Q: The target is an MPN domain-containing protein from Flavobacteriaceae, possibly one domain of it.

Target sequence: METNATTHDLMRPYEVTLHYKRPLFNTMKKISSSRDSSHLLKEFINPNILDVKEFFWTIFLSRANCVLGIATIGCGDVTGVMVNIREIFQLTLLFHATHIIVAHNHPSGKLTPSEKDQKITRKLQRGVALFDVKLLDHLILTSESYYSFSDNGIL

Starting minibinder: SIRLRLVLDGEVVLDNPDFARDDSAAAARRLAAFFARRLESPALEPGDAVILTLDDGEEITVKKQPN

The predicted pose of the binder on its target:
Amino acid sequence: METNATTHDLMRPYEVTLHYKRPLFNTMKKISSSRDSSHLLKEFINPNILDVKEFFWTIFLSRANCVLGIATIGCGDVTGVMVNIREIFQLTLLFHATHIIVAHNHPSGKLTPSEKDQKITRKLQRGVALFDVKLLDHLILTSESYYSFSDNGIL
Amino acid sequence: SIRLRLVLDGEVVLDNPDFARDDSAAAARRLAAFFARRLESPALEPGDAVILTLDDGEEITVKKQPN
């Protein structure tokens, strides 16, 4: 009789090794502006990757805009937008987040959002709204600066 | 368990086979009502949908109606 019931359980628990150690943020880190978000992300991100290739990050926030965690969602070698969106929704539920901020970098240094960037932002906003979660902002990061969708009136 | 699929712009953007452990018909109806209310939000577009699949294969589709 096959009694090997552990294969399912073991494969799931250690797949979520996210960087969200609360002591690194001195118990509480609060976001109140796009500049706060940019600063937090640039402290988290290795600056040497910003000119190399595209990465996506999500900041998970409580209702009081305190940081629950940050995750790297994907990079240029991950196939399809659907994979990135799926991870964002799943992690939002796991963190019990009520607000999120997303970000990606442009290795070229351009701060202008593409049409694709705008479409994924609307899709994320629509999707998280179904779970009573608000997408507060989408940041584009370069090594020199950042662009905020919210500051520019498109979020 | 109840499987949840989220459909935006005709594309499945979330597929969680273990979304809810309680897979009773009553639990599925409560989830459907929860999402039906959220789909009324003006941020959602006609055709946006949530599909709930029970263990017996029954599907409940909750769809944003046109207009």
């Amino acid at each position: 009789m096959e009694t090997n019931a552990t294969t399912h359980d073991l494969m799931r628990p250690y797949e979520v090794t996210l960087h969200y150690k609360r002591p690194l943020f001195n118990t509480m880190k609060k976001i109140s502006s796009s500049r706060d978000s940019s600063h937090l992300l640039k402290e988290f991100i290795n600056p040497n990757i910003l000119d190399v290739k595209e990465f996506f990050w999500t900041i998970f926030l409580s209702r009081a805009n305190c940081v629950l965690g940050i995750a790297t969602i994907g990079c240029g070698d991950v196939t399809g937008v659907m994979v990135n969106i799926r991870e964002i929704f799943q992690l939002t539920l796991l963190f019990h987040a009520t607000h999120i901020i997303v970000a990606h970098n442009h290795p070229s240094g351009k701060l202008t959002p593409s049409e694709k960037d705008q479409k994924i932002t609307r899709k994320l906003q629509r999707g998280v709204a179904l779970f009573d979660v608000k997408l507060l902002d989408h940041l584009i990061l370069t090594s020199e600066s950042y662009y905020s969708f919210s500051d520019n009136g498109i979020l | 368990s109840i499987r949840l699929r989220l459909v935006l712009d005709g594309e499945v953007v979330l597929d969680n086979p273990d979304f809810a452990r309680d897979d009773s018909a009553a639990a599925a109806r409560r989830l459907a009502a929860f999402f039906a209310r959220r789909l009324e939000s003006p941020a959602l577009e006609p055709g946006d949908a949530v599909i709930l699949t029970l263990d017996d294969g029954e599907e409940i589709t909750v769809k944003k109606q046109p207009n």

A: All structures and outcomes here are computed predictions about the binding interface, not measurements.

Q: The first round makes Phe34Glu/Ala43Glu in the binder. Phe34, in helix 1, grazes the target's Leu130, and Ala43, in a loop, grazes its Arg126. What happens?

A: Predicted binding is improved, and both changes are kept. Glu43 lies against the target's Gln125 and Ala129, while binder Arg38 gains a hydrogen bond to the Leu130 backbone and packs against Asp132. These contacts may outweigh placing Glu34 near the like-charged Asp132, though neither change can be credited alone.

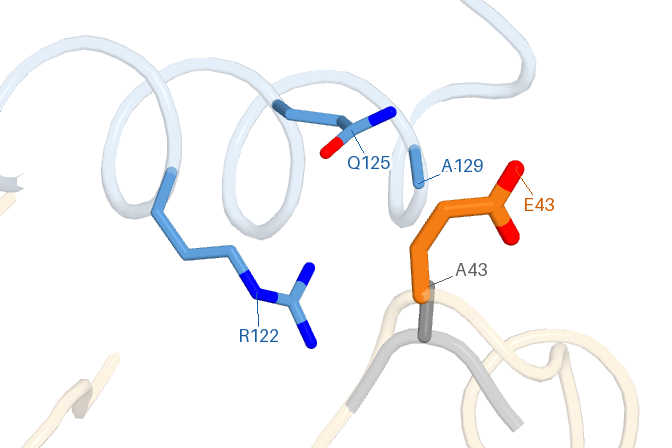
Ala43Glu with target Arg122, Gln125 and Ala129; the old side chain is gray, the new one orange and the target's residues blue. These views use one predicted model apiece and draw its polar contacts as dashes; a bond that most other predictions lack is treated as absent in the text.

Q: What about Leu8Arg/Asp9Gln? Leu8, in strand 1, rests on the target's Lys123 and Arg126, and the loop residue Asp9 forms a salt bridge with Arg126.

A: The pair is predicted to impair binding severely, leaving no reliable pose. Adding a positive charge and removing a negative one probably suits this basic patch poorly.

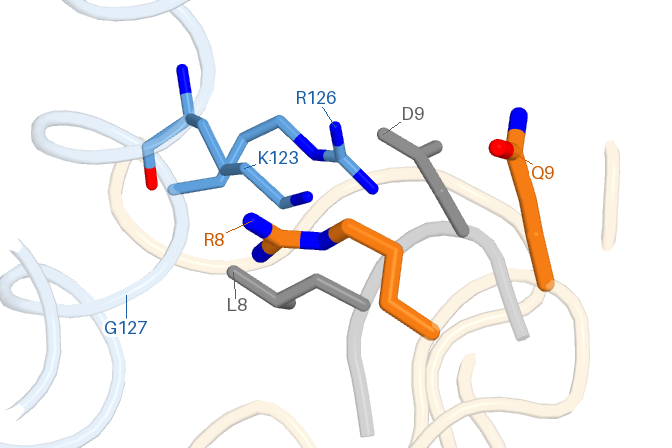
Leu8Arg/Asp9Gln, overlaid on the earlier pose, with target Lys123, Arg126 and Gly127.

Q: And Ala28Leu, at a helix 1 position with no consistent target contact?

A: It is inferior by the score. Leucine makes no steady contact either, yet binder Val12 loses its backbone hydrogen bond to the target's Arg86, and Arg38 stops packing on Asp132. The effect seems indirect, and local contacts do not explain it.

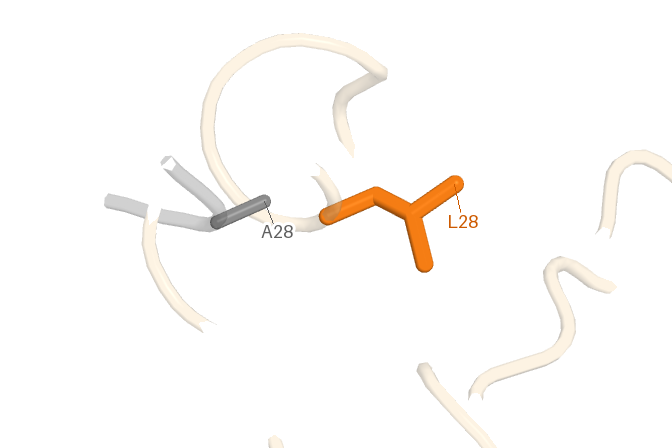
Ala28Leu, with no target residue near enough to draw.

Q: Next comes Val12Glu/Leu44Asn. Val12, in strand 2, has that backbone bond to the target's Arg86, and Leu44, in a loop, leans on Arg126 and Leu130.

A: Predicted affinity is higher, making this the best design so far. Glu12 keeps the backbone bond and adds a salt bridge to Arg86, whereas Asn44 only brushes its two partners. The new charge pair is a plausible cause, but the changes come together.

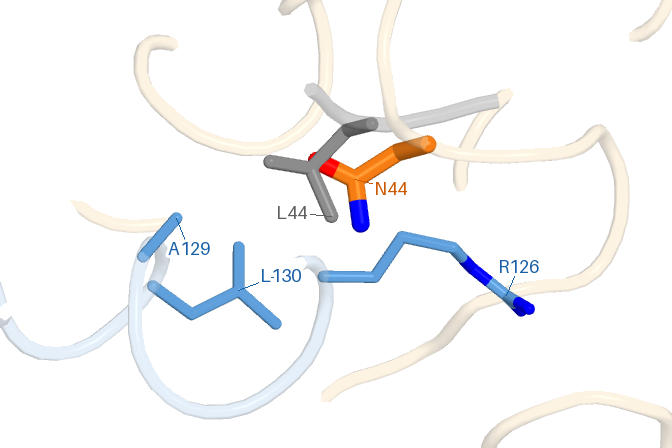
Leu44Asn with target Arg126, Ala129 and Leu130.

Q: How does Leu4Gln/Leu8His fare? Both sit in strand 1, Leu4 against the target's Phe131 and Leu8 against Phe89 and Lys123.

A: It is predicted to be very harmful, and the binder has no dependable placement. Polar side chains likely cover those aromatic rings less well than leucines, and may also disturb the binder's fold.

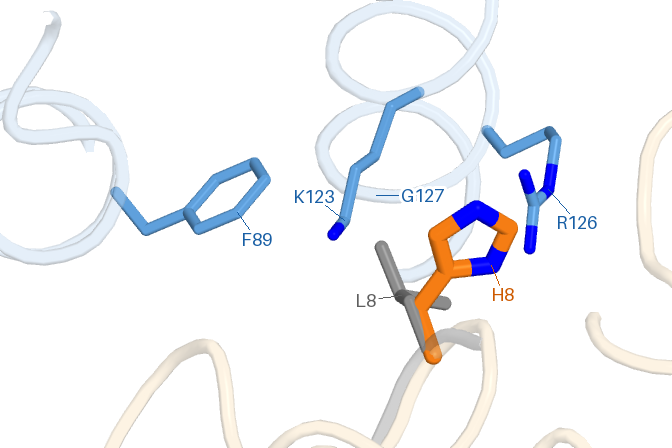
Leu8His, overlaid on the earlier pose, with target Phe89, Lys123, Arg126 and Gly127.

Q: Take Glu12Asp/Leu39His. Glu12 holds the target's Arg86 through both backbone and side chain, and Leu39, in helix 1, meets Leu130.

A: Predicted binding is sharply reduced, with no trustworthy pose. Aspartate may fall short of Arg86, or histidine may spoil a hydrophobic contact; the round cannot separate the two.

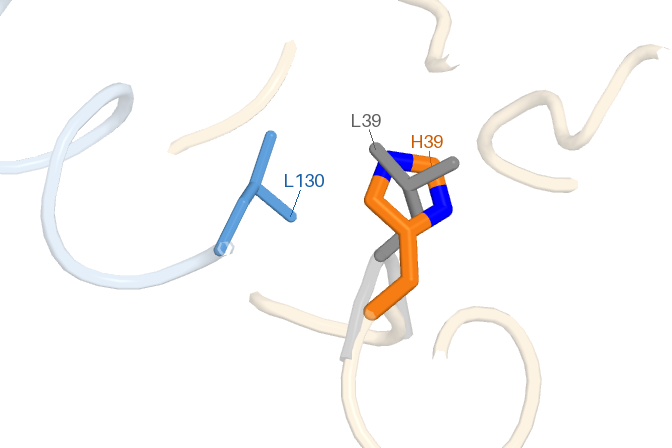
Leu39His, overlaid on the earlier pose, with target Leu130.

Q: What does Asp9Ala do, given the salt bridge from Asp9 to the target's Arg126?

A: It is predicted to impair binding. Alanine hardly reaches Arg126. Binder Glu45 forms a bridge to that arginine instead, apparently without making up for the lost acid.

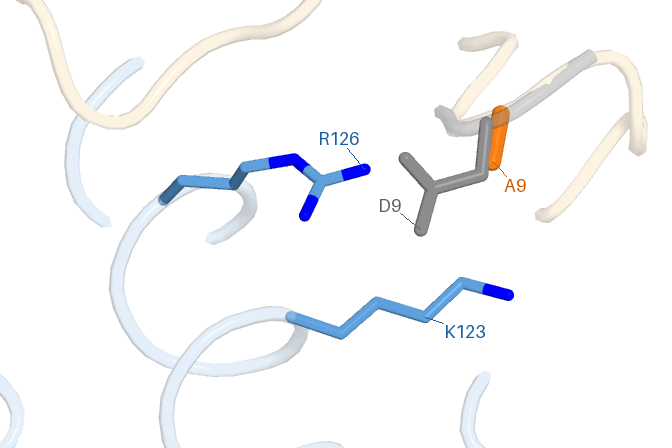
Asp9Ala with target Lys123 and Arg126.

Q: Now Arg38Lys, in helix 1. The arginine packs against the target's Leu130 and hydrogen-bonds to its backbone.

A: Lysine is superior by the score and is carried forward. It preserves both contacts and adds a salt bridge to the target's Asp132. Its compact charged tip may be better placed to serve the backbone and the acid at once.

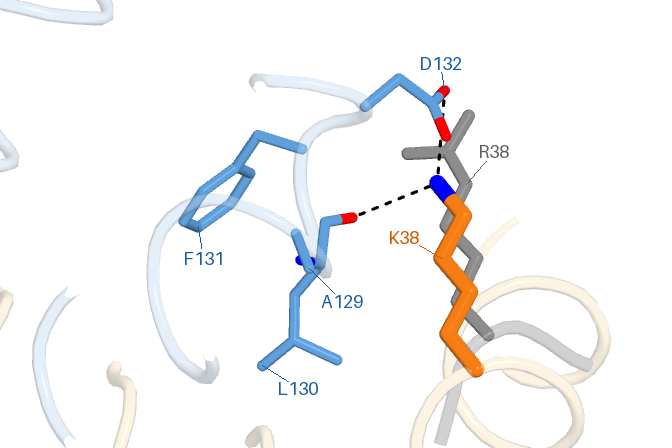
Arg38Lys with target Ala129, Leu130, Phe131 and Asp132.

Q: And Asn44Gln, where the loop asparagine just skims the target's Arg126?

A: This is predicted to be helpful, and it joins the best design so far. Gln44 hydrogen-bonds to the Arg126 backbone and packs against Arg126 and Leu130. Binder Glu45 also settles on Arg126, though Leu6 leaves Leu130. The extra methylene probably gives the amide the reach it needs.

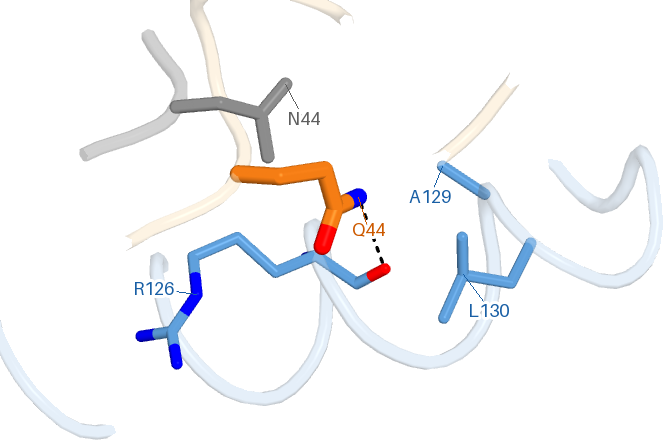
Asn44Gln with target Arg126, Ala129 and Leu130.

Q: Consider Glu11Asp/Asn16Gly, both in strand 2. Glu11 pairs with the target's Lys123, and Asn16 lightly touches Leu93.

A: Predicted affinity is much lower. Asp11 keeps its bridge, but Gly16 has no steady contact, and the binder loses the links from Asp9 to Lys123, Glu12 to Arg86 and Leu14 to Gln90. A shorter acid or a flexible glycine could be shifting the strand.

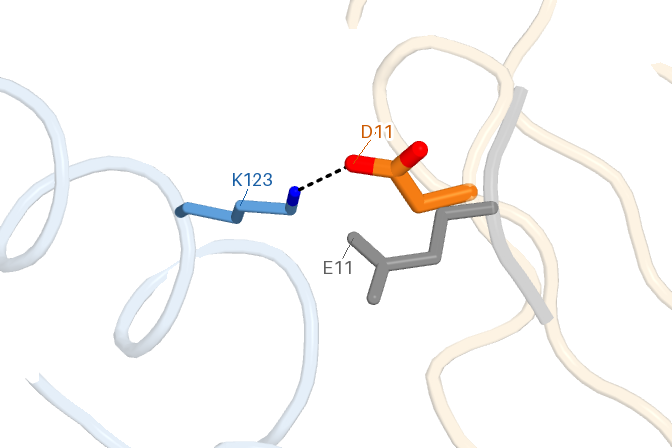
Glu11Asp with target Lys123.

Q: What of Leu4Ile/Leu6Tyr? Both strand 1 leucines contact the target's Phe131.

A: The pair is far inferior by the score. Tyr6 touches Leu130 and Phe131, but Ile4 loses its contact. Binder Phe19 also comes off Leu93 and Phe131, and Leu8 off Phe89. Added bulk or altered branching may disrupt the fit of the hydrophobic cluster.

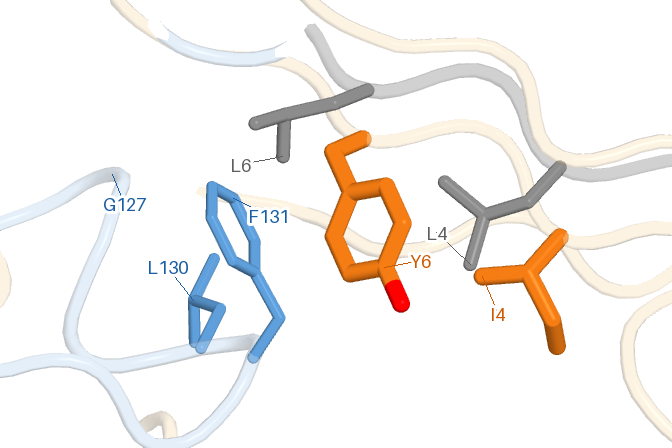
Leu4Ile/Leu6Tyr with target Gly127, Leu130 and Phe131.

Q: Then Glu11Gln/Glu45Ser. Glu11 has its salt bridge to the target's Lys123, and Glu45, in a loop, lies against Arg126.

A: Together they are predicted to be highly harmful, and no convincing pose emerges. Removing two acids presumably weakens the attraction to these basic residues, though each one's share is unknown.

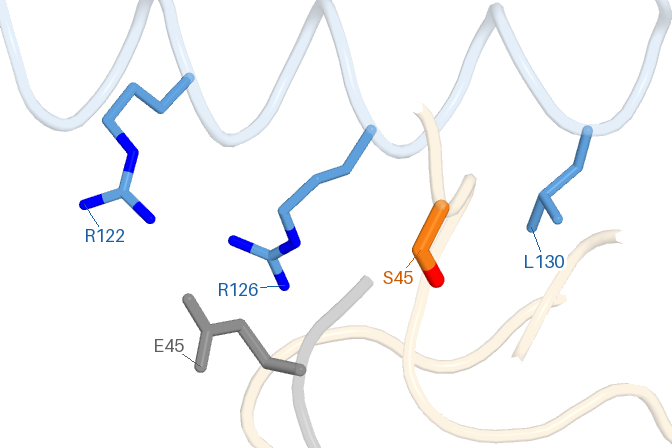
Glu45Ser, overlaid on the earlier pose, with target Arg122, Arg126 and Leu130.

Q: How about Leu14Lys? This strand 2 leucine nestles among the target's Phe89, Gln90, Leu93 and Phe131.

A: Predicted binding is greatly reduced. Of those partners, lysine keeps only Phe131, and binder Leu8 and Phe19 lose Phe89 and Leu93 respectively. A charge is probably costly in this largely hydrophobic site.

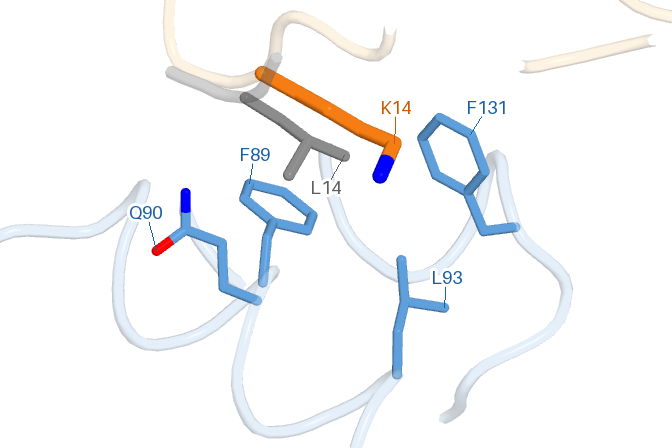
Leu14Lys with target Phe89, Gln90, Leu93 and Phe131.

Q: Its neighbor Val13 rests on the target's Ile85 and Phe89. What does Val13Ala do?

A: It is predicted to be harmless, scoring about the same, and valine stays. Alanine retains Phe89 and gives up Ile85, suggesting that the Ile85 contact adds little.

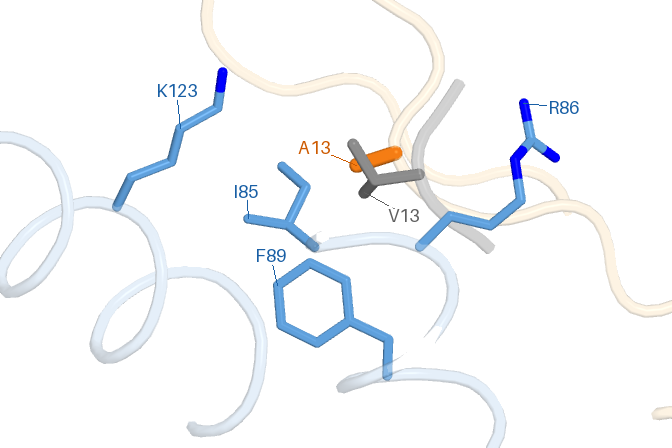
Val13Ala with target Ile85, Arg86, Phe89 and Lys123.

Q: And Val13Ile/Asp18Lys? Val13 has those same two partners, while Asp18, in a loop, has no regular target contact.

A: Predicted affinity is far lower. Ile13 keeps both partners and Lys18 finds none, but binder Leu8 and Leu14 lose Phe89, and Leu14 also loses Gln90. Isoleucine might crowd its neighbors, or the charge reversal might act indirectly; the contacts do not settle which.

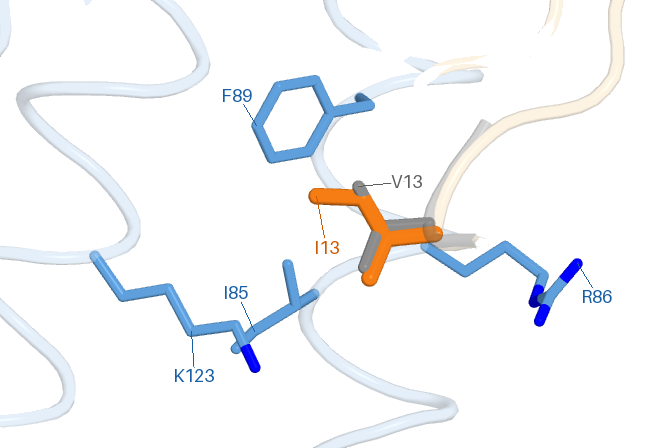
Val13Ile with target Ile85, Arg86, Phe89 and Lys123.

Q: What follows from Glu12Lys/Val13Asp? Glu12 has its backbone bond and salt bridge to the target's Arg86, and Val13 covers Ile85 and Phe89.

A: These changes are predicted to impair binding heavily, and the complex cannot be placed with confidence. Lysine would face a like charge and aspartate a hydrophobic surface, so either could be responsible.

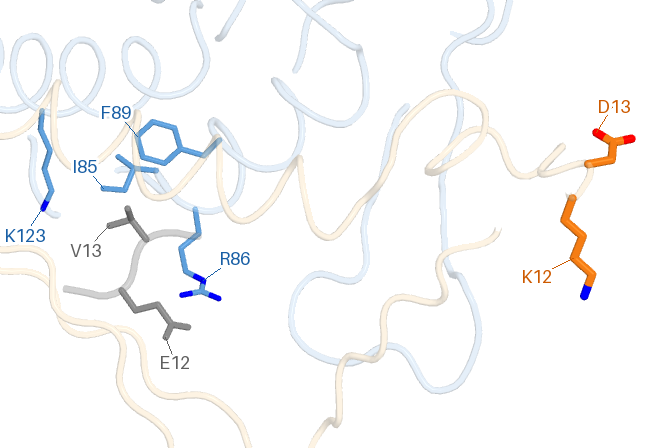
Glu12Lys/Val13Asp, overlaid on the earlier pose, with target Ile85, Arg86, Phe89 and Lys123.

Q: And Val13Arg, again replacing the valine that lies on the target's Ile85 and Phe89?

A: It is inferior by the score. Arginine maintains both contacts but brings positive charge close to the target's Lys123, which loses its bridge to binder Glu11 and its packing with Asp9. Since alanine is tolerated, repulsion seems a likelier cause than the absence of valine.

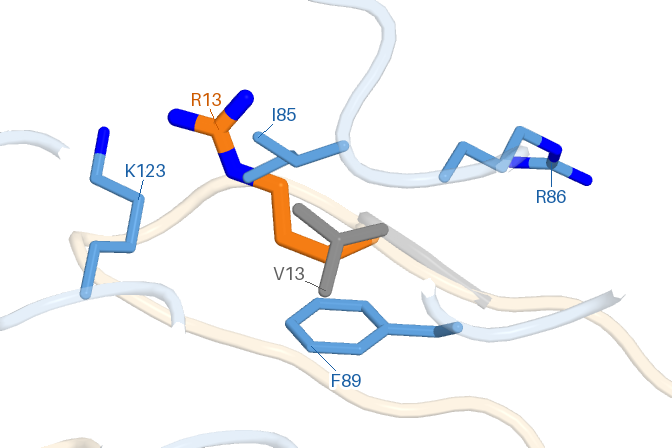
Val13Arg with target Ile85, Arg86, Phe89 and Lys123.

Q: Which design is best overall?

A: The one from the ninth round, carrying Val12Glu/Phe34Glu/Arg38Lys/Ala43Glu/Leu44Gln. It is far superior to the start by the score, and its predicted interface is confident.

Final sequence: SIRLRLVLDGEEVLDNPDFARDDSAAAARRLAAEFARKLESPEQEPGDAVILTLDDGEEITVKKQPN

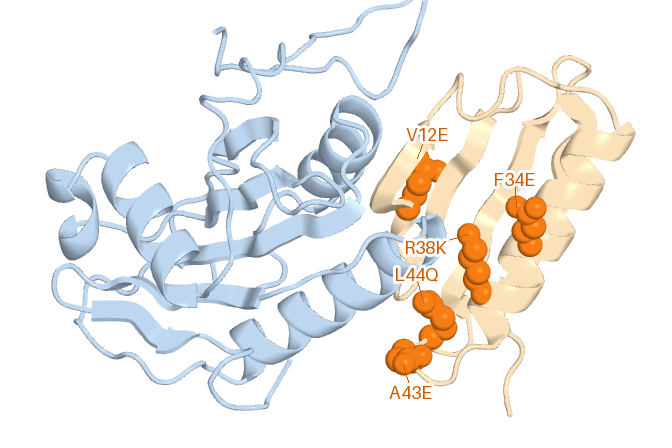
The final complex, with the target pale blue, the binder pale orange and side chains that differ from the start as orange spheres.

Q: What does this target want from a binder?

A: The predictions favor a hydrophobic center bordered by complementary charges. Binder Leu4, Leu6, Leu8, Leu14, Phe19, Phe35 and Leu39 cover the target's Phe89, Leu93, Leu130 and Phe131. Leu14 has the clearest individual support, as the others are changed only in pairs or not at all. At position 13, a small nonpolar side chain is enough.

Around that center, the favored design sets acids at binder positions 9, 11, 12, 45 and 48 against the target's Arg86, Lys123 and Arg126. Lysine at 38 pairs with the target's Asp132, and glutamine at 44 reaches the Arg126 backbone.

The predictions argue against polar or charged residues in the hydrophobic center, removing acids from the border, and positive charge near the target's Lys123 or Arg86. Extra bulk also calls for caution, even at binder position 28, which makes no steady contact with the target.